# Mutating a minibinder against a bacterial flavin reductase family protein

The binder covers a surface made mostly of loops on its target, a bacterial flavin reductase family protein. The patch mixes nonpolar side chains with exposed backbone and several charged residues. All structures and effects on binding described here come from computation, not experiment.

Target sequence: MTFDSRDFRHALGCFPTGVVVVTAAAGKDPMGITVNSFASVSLDPPLVLWCMDRKSSRYHTFTTAKNFTISVLGSDHKAVSVRLAKPGEHKLDGLALVATEAGPPGLADALALLECAREAVHDAGDHTIIVGRVERFTWHKTGAPLVYFRGRYGALADSG

Starting binder, 80 residues: MFSSLSVSEAIKKLKKQFELLAELFEDPKQIIKQFEAYTKYFIRRTEEDLGKDSEEAKEIVRKGKKLYRYFRRKYRKKIQ

Folding the sequences together gives this model.
Amino acid sequence: MTFDSRDFRHALGCFPTGVVVVTAAAGKDPMGITVNSFASVSLDPPLVLWCMDRKSSRYHTFTTAKNFTISVLGSDHKAVSVRLAKPGEHKLDGLALVATEAGPPGLADALALLECAREAVHDAGDHTIIVGRVERFTWHKTGAPLVYFRGRYGALADSG
Amino acid sequence: MFSSLSVSEAIKKLKKQFELLAELFEDPKQIIKQFEAYTKYFIRRTEEDLGKDSEEAKEIVRKGKKLYRYFRRKYRKKIQ
């Protein structure tokens, strides 16, 4: 493709998103990764998706894990987001976690936790789309989101 | 979350969380750090949901701290 990749990323950045951490566990010492590519897909069956960079050192782990947990990040999670976005920094040491029955933990202060079974994996250029079937979830009525816009973290303004 | 639970149910859920968190990591030092982090979260949520001055919240917090100390001691014995 002949696009200037920087210019294309700027265009994509005009679309504000939330931020999530996706966790997987293959035995002990679970791993997490920050993405902003989360989307809802279906209510019945309950499906979501997120996109995994094929060049990530953890690509195989996340594309073959039978289960993963999605933590929707709140405004207090900027440091966690930055840490787990860095290549090679996927360990969850020192983070407050909520354990799950299926294994992959969630972040304790997340706005919502979505416990997923891997439904499908689809190649999509330099990323892979991972579809999850939501088996269990929790959410909170309060809390402010972590927002990502034009390559920067931000906050949701008051609606008044 | 905690506002609909009795004291006994809240403590049972805390204990279950500690047990599951201990299965996530090999290193007892990391496991103890997880107990500490979760206990702080548990206390904050209890106080937010029930009110800091609530007698029910105070009881849950007291028992939660006692349980944390028990699990911390148990896993401290596993450090080389």

At the start, the binder's helix 1 and the loop after it lie against target K28, D29, P30, L97, A99 and P105. Helix 2 runs from target D93 past A96 to A108, D109 and H140. Each round mutates the current lead, the best design so far.

## Round 1: Q30→V

Relative to the starting design, Q30→V raises predicted affinity. Both the old glutamine and the new valine, in helix 2, rest against target D93. Elsewhere, binder E26 gains a backbone hydrogen bond to target D29, while helix 1 loses some packing on target A99 and P30. These mixed changes do not clearly explain the gain. The variant becomes the current lead.

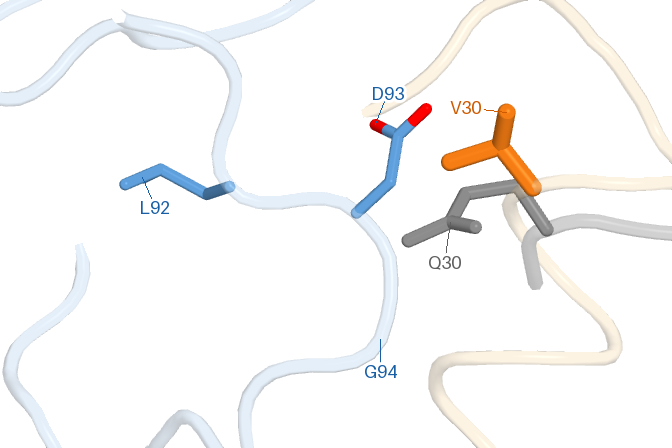
Q30→V beside target L92, D93 and G94, with the old side chain gray, the new one orange and target residues blue. Each close-up shows one of several predicted models, with close polar atoms joined by dashes; the text counts only contacts that most of the models share.

## Round 2: V30→L

The V30→L variant shows greatly reduced predicted binding. Leucine still touches target D93, and binder R45 gains a hydrogen bond to target H140, but binder F25 and E26 lose their contacts with target D29. Leucine's shape may displace that neighboring binder loop. The lead keeps V30.

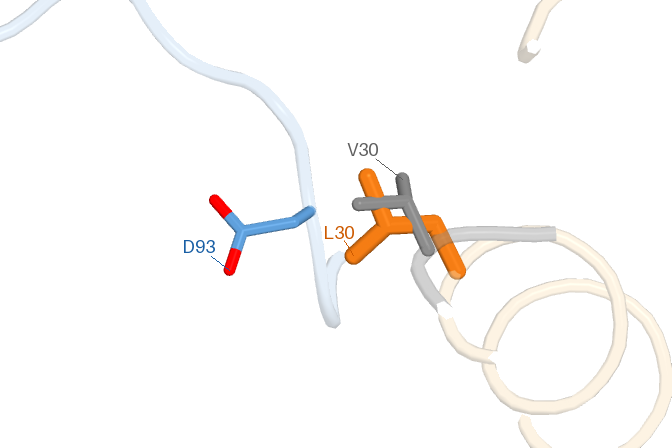
V30→L beside target D93.

## Round 3: Y41→R

Once Y41→R is introduced, the design is predicted to bind more weakly. Like tyrosine, arginine at this helix 2 position lies against target A108 and D109, and both it and binder R45 gain salt bridges to D109. Exposed charge pairs compete with water and may be worth less here than the fit of a flat ring. Y41 stays.

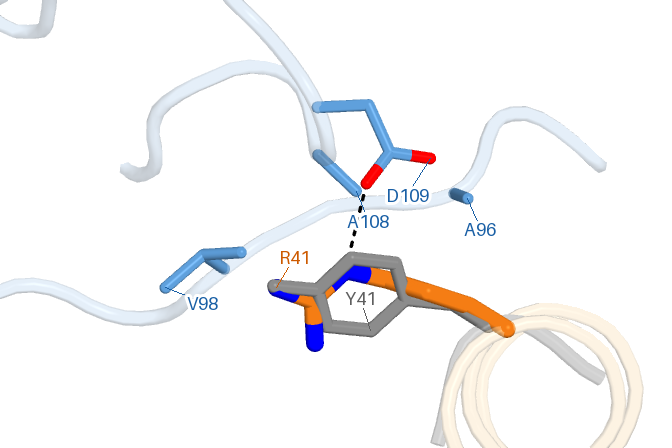
Y41→R with target A96, V98, A108 and D109.

## Round 4: Q17→L

Against the current lead, Q17→L sharply lowers predicted affinity. The helix 1 glutamine hydrogen-bonds to the backbone of target A99. Leucine has no polar group to do this and only grazes target L97, V98 and A99, while binder L21 loses its packing on L97. The bond probably helps seat the helix, and Q17 is retained.

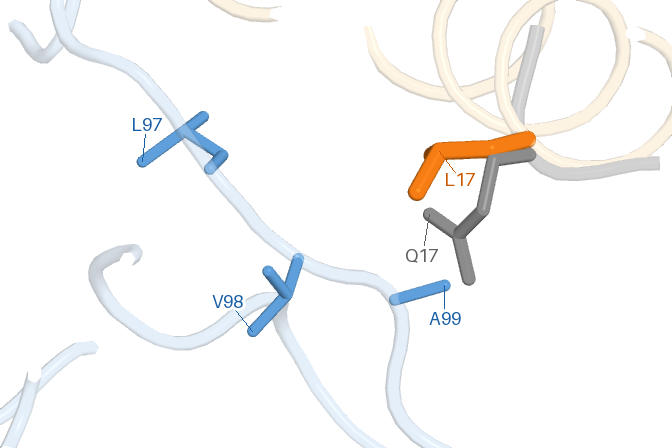
Q17→L near target L97, V98 and A99.

## Round 5: L21→A

The L21→A variant shows much poorer computed binding. Leucine in helix 1 presses against target L97, whereas alanine makes no lasting contact. Binder Q17 also loses its bond to target A99, and binder L24 and F25 let go of target D29. This suggests that the bulk of L21 positions its neighbors. The mutation is dropped.

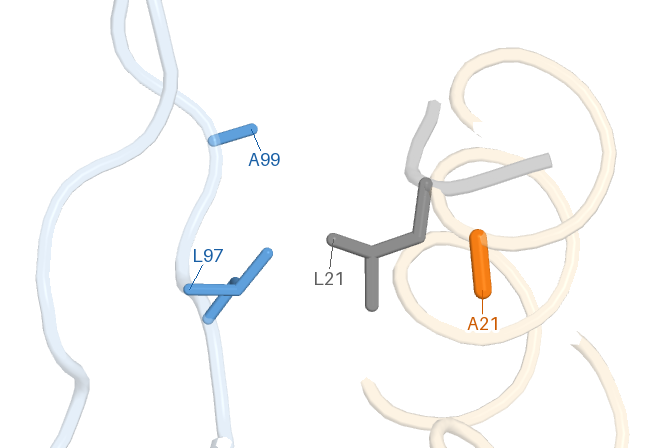
L21→A with target L97 and A99.

## Round 6: R44→S

With R44→S in place, modelled binding is neither clearly tighter nor weaker. Serine gives up a salt bridge from helix 2 to target D109 and forms nothing steady in return, so that charge pair appears to contribute little. The lead keeps R44.

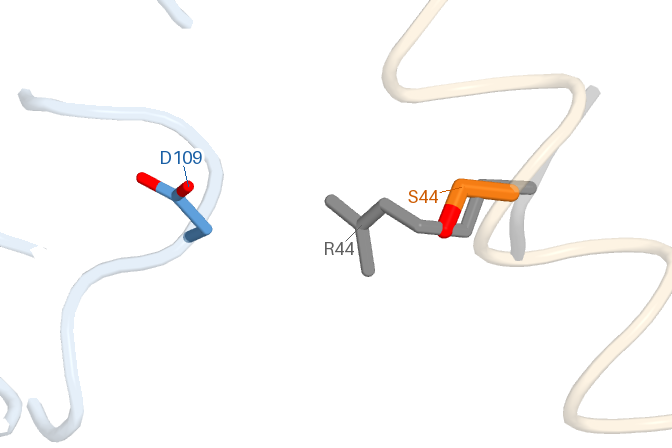
R44→S near target D109.

## Round 7: R45→V

Compared with the current lead, R45→V keeps predicted affinity near baseline. This helix 2 arginine only brushes H140, on a target strand, and valine has no persistent contact. There is apparently little to lose here. The lead is unchanged.

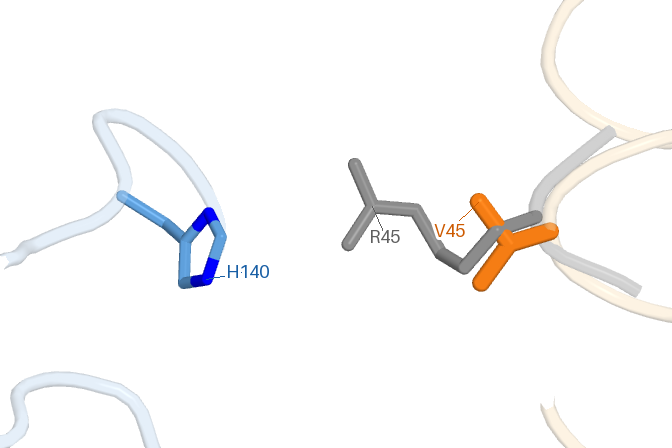
R45→V near target H140.

## Round 8: L24→Y

The L24→Y variant shows improved predicted binding. Leucine, at the end of helix 1, touches target P105 and makes a backbone-to-backbone hydrogen bond with target D29. Tyrosine keeps these, extends the packing to target P30, A99 and P104, and hydrogen-bonds to the backbone of target T100 and G103.

Aromatic rings sit well against prolines, and a hydroxyl at the ring's tip can pair with exposed loop backbone, so both features plausibly contribute. The current lead now carries Y24 and V30.

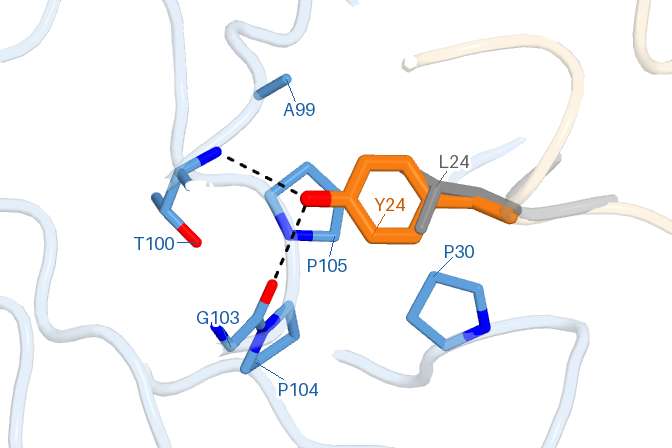
L24→Y among target P30, A99, T100, G103, P104 and P105.

## Round 9: F25→V/Y38→F/Y41→G

Once F25→V/Y38→F/Y41→G is introduced, the design becomes a far weaker binder in the prediction. In the lead, loop residue F25 covers target D29, P30 and L97. On helix 2, Y38 meets target L97, and Y41 lies against target A108 and D109, bonding to the A108 backbone.

The variant cannot be placed reliably on the target, so its contacts are unknown. Losing the rings at binder positions 25 and 41 is a plausible cause, but no single mutation can be blamed. None is kept.

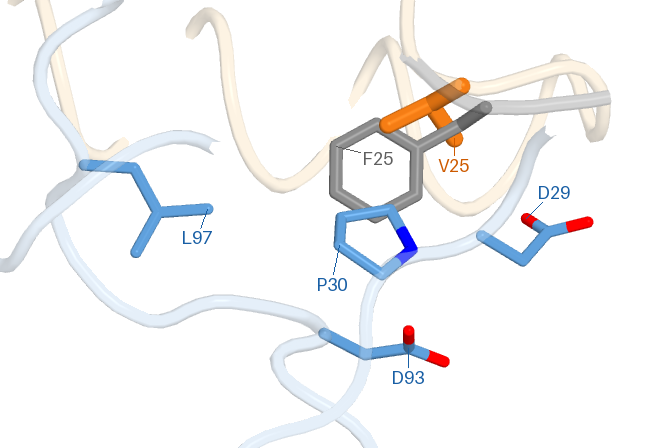
F25→V with target D29, P30, D93 and L97, the variant overlaid on the earlier design's pose.

## Round 10: Q34→A

With the current lead as the baseline, Q34→A leaves predicted affinity about level. The helix 2 glutamine hydrogen-bonds to the backbone of target G94 and L95, while alanine has no stable contact. Those bonds may only just repay the cost of immobilizing a flexible side chain and stripping its water. The lead stands.

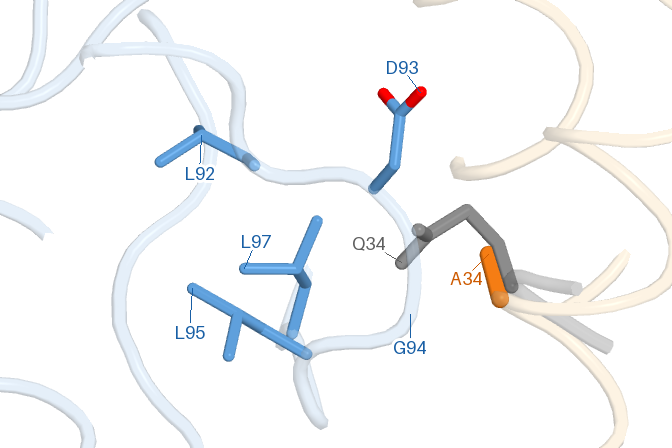
Q34→A facing target L92, D93, G94, L95 and L97.

## Round 11: E23→K/F25→M/Y41→H

The E23→K/F25→M/Y41→H variant shows strongly reduced modelled binding. Position 23 in helix 1 hardly reaches target K28 with either charge. Methionine only skims target K28, D29 and L97, losing the close packing of binder F25. Histidine still touches target A108 but trades tyrosine's bond to its backbone for one to target D109.

Binder E26 and Q34 lose bonds to target D29 and G94, respectively, though Q34 gains packing on target L97. A loosened binder loop may matter, but the effects cannot be separated. The set is discarded.

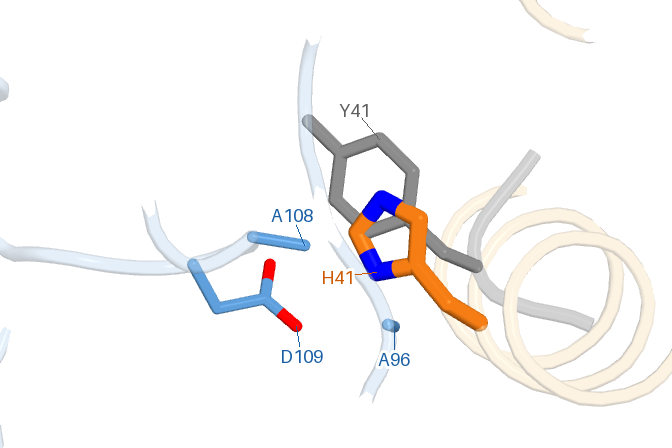
Y41→H with target A96, A108 and D109.

## Round 12: Q17→L/E23→Y/Q34→E

With Q17→L/E23→Y/Q34→E introduced, the design is expected to bind far more weakly. The binder sits differently on the target. Its L17 and Y23 find no steady partners, and its E34 forms a salt bridge with target K78. The bonds from binder Q17 and Q34 to the backbone of target A99, G94 and L95 are gone. Q17→L is damaging alone in round 4 and may be enough to explain this. The lead is unchanged.

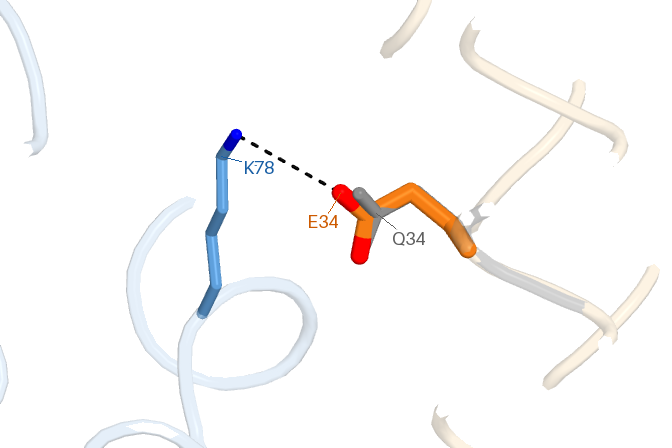
Q34→E with target K78, the old binder overlaid on the new pose.

## Round 13: Q17→I

Relative to the current lead, Q17→I greatly lowers computed affinity. Isoleucine loses the hydrogen bond to the target A99 backbone and offers no lasting contact instead. Since leucine also fares badly, this helix 1 position seems to need a polar group that reaches that backbone. Q17 stays.

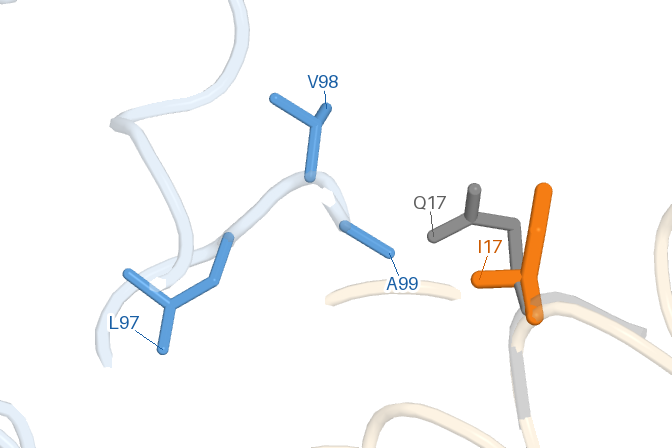
Q17→I near target L97, V98 and A99.

## Round 14: Q34→N/F35→H/K78→L

The Q34→N/F35→H/K78→L variant shows better predicted binding. The shorter asparagine keeps the bond to the target G94 backbone, drops the one to L95 and settles against target D93. Binder L21 gains packing on target A99, as does binder Y38 on target A108.

Binder positions 35 (helix 2) and 78 (helix 3) have no steady target contact before or after, but could alter how the helices sit together. The gain therefore belongs to the set, and all three join the current lead.

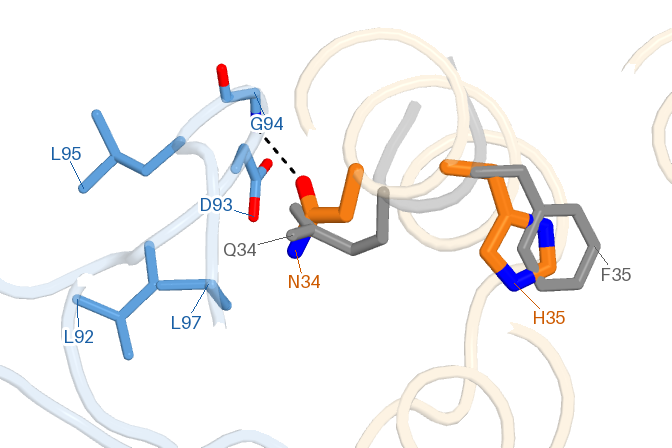
Q34→N and F35→H with target L92, D93, G94, L95 and L97.

## Round 15: L21→I/Y24→F/F25→M

Once L21→I/Y24→F/F25→M is introduced, predicted binding becomes much weaker. Isoleucine holds target L97 and A99 but loses V98. Phenylalanine stays against the target prolines, yet has no hydroxyl for target T100 and G103, and also loses the backbone bond to target D29 and the packing on A99. Methionine retains target P30 but not D29 or L97.

Binder N34 gains bonds to the backbone of target L92 and L95, apparently too little to compensate. Each mutation's share is unknown, and none is carried forward.

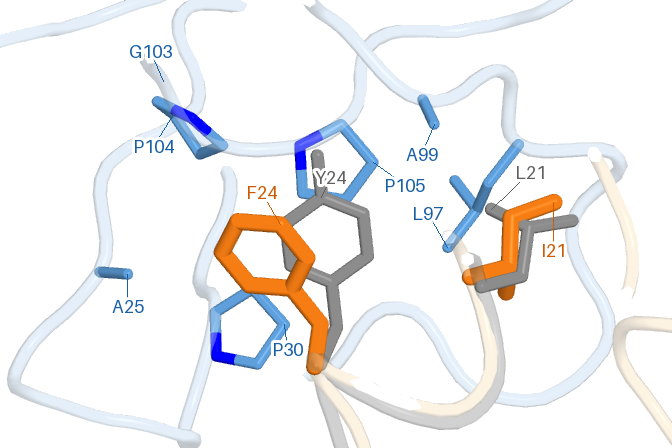
Y24→F and L21→I with target A25, P30, L97, A99, G103, P104 and P105.

## Round 16: L5→D

Against the current lead, L5→D holds predicted affinity roughly at baseline. Neither side chain at this binder loop position engages the target, which probably explains why the added charge is tolerated. The lead keeps L5.

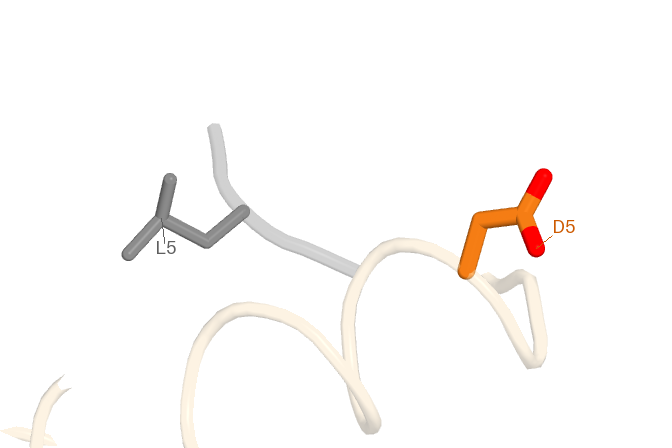
L5→D, the old binder overlaid on the new pose, with no target residue near enough to draw.

## Round 17: Y24→F/F25→I/K33→E

The Y24→F/F25→I/K33→E variant shows heavily reduced computed binding. Binder F24 lies against target G103, P104 and P105 without tyrosine's hydrogen bonds, and I25 only grazes target K28, D29 and P30. In helix 2, a lysine that brushes target G94 becomes a glutamate near target D93, where like charges may repel.

Binder E23 loses its backbone bond to target K28, while binder N34 again gains bonds to target L92 and L95. The parallel with round 15 points toward binder positions 24 and 25 without isolating either. The lead stands.

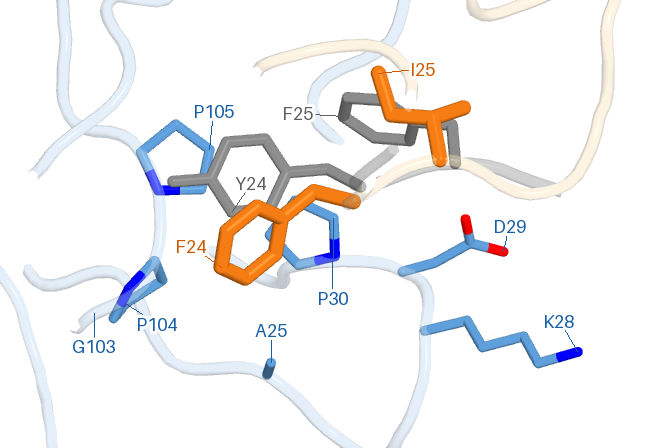
Y24→F and F25→I with target A25, K28, D29, P30, G103, P104 and P105.

## Round 18: R45→K

With R45→K in place, the design is predicted to bind about as tightly as before. Lysine preserves the charge but loses arginine's glancing contact with target H140. As with valine, the result suggests that this helix 2 position matters little. R45 stays.

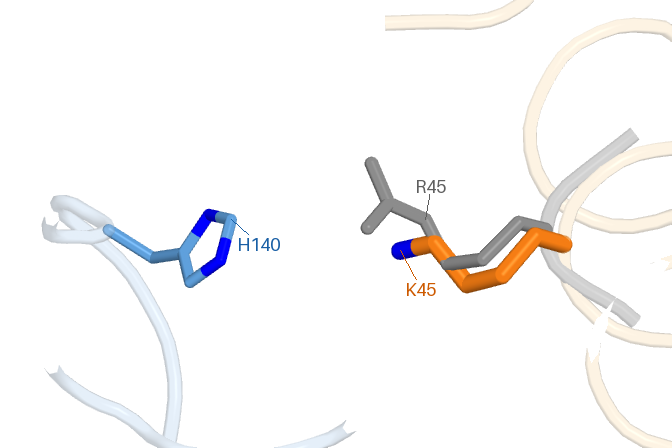
R45→K near target H140.

## The final design: L24→Y/Q30→V/Q34→N/F35→H/K78→L

The best design overall is the lead from round 14. It is predicted to bind far better than the starting design, and its interface is modelled with confidence.

Final sequence: MFSSLSVSEAIKKLKKQFELLAEYFEDPKVIIKNHEAYTKYFIRRTEEDLGKDSEEAKEIVRKGKKLYRYFRRKYRKLIQ

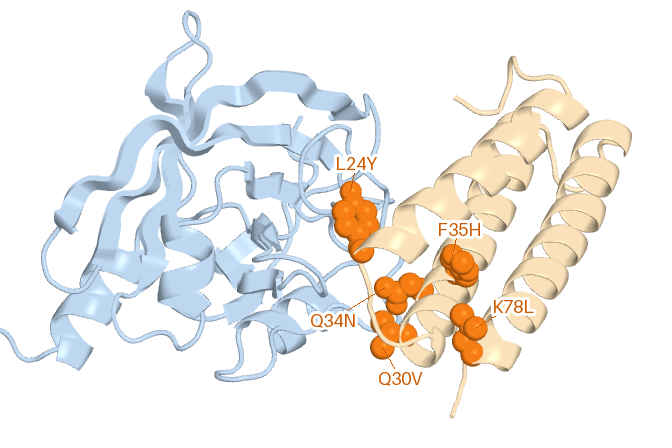
The whole final complex, with the target pale blue, the binder pale orange and side chains that differ from the start as orange spheres.

## What this target wants from a binder

The predictions favor close packing on the target's loops, combined with well-placed hydrogen bonds to their backbone. Helix 1 appears to carry much of the interface: glutamine at binder position 17 for the target A99 backbone, leucine at 21 against target L97, and tyrosine at 24 to lie among the target prolines and bond to T100 and G103. Phenylalanine also seems preferred at binder position 25, although it is only changed in combinations.

On helix 2, the predictions favor valine over glutamine or leucine at 30, and tyrosine over arginine at 41. Asparagine at 34 does well together with binder H35 and L78. Binder positions 5, 44 and 45 tolerate the substitutions tried.

The predictions argue against aliphatic residues at binder position 17, shrinking L21, and combinations that remove the Y24 hydroxyl or the F25 ring. An acidic residue near target D93 is suspect, though untested alone, and extra salt bridges to target D109 bring no predicted gain.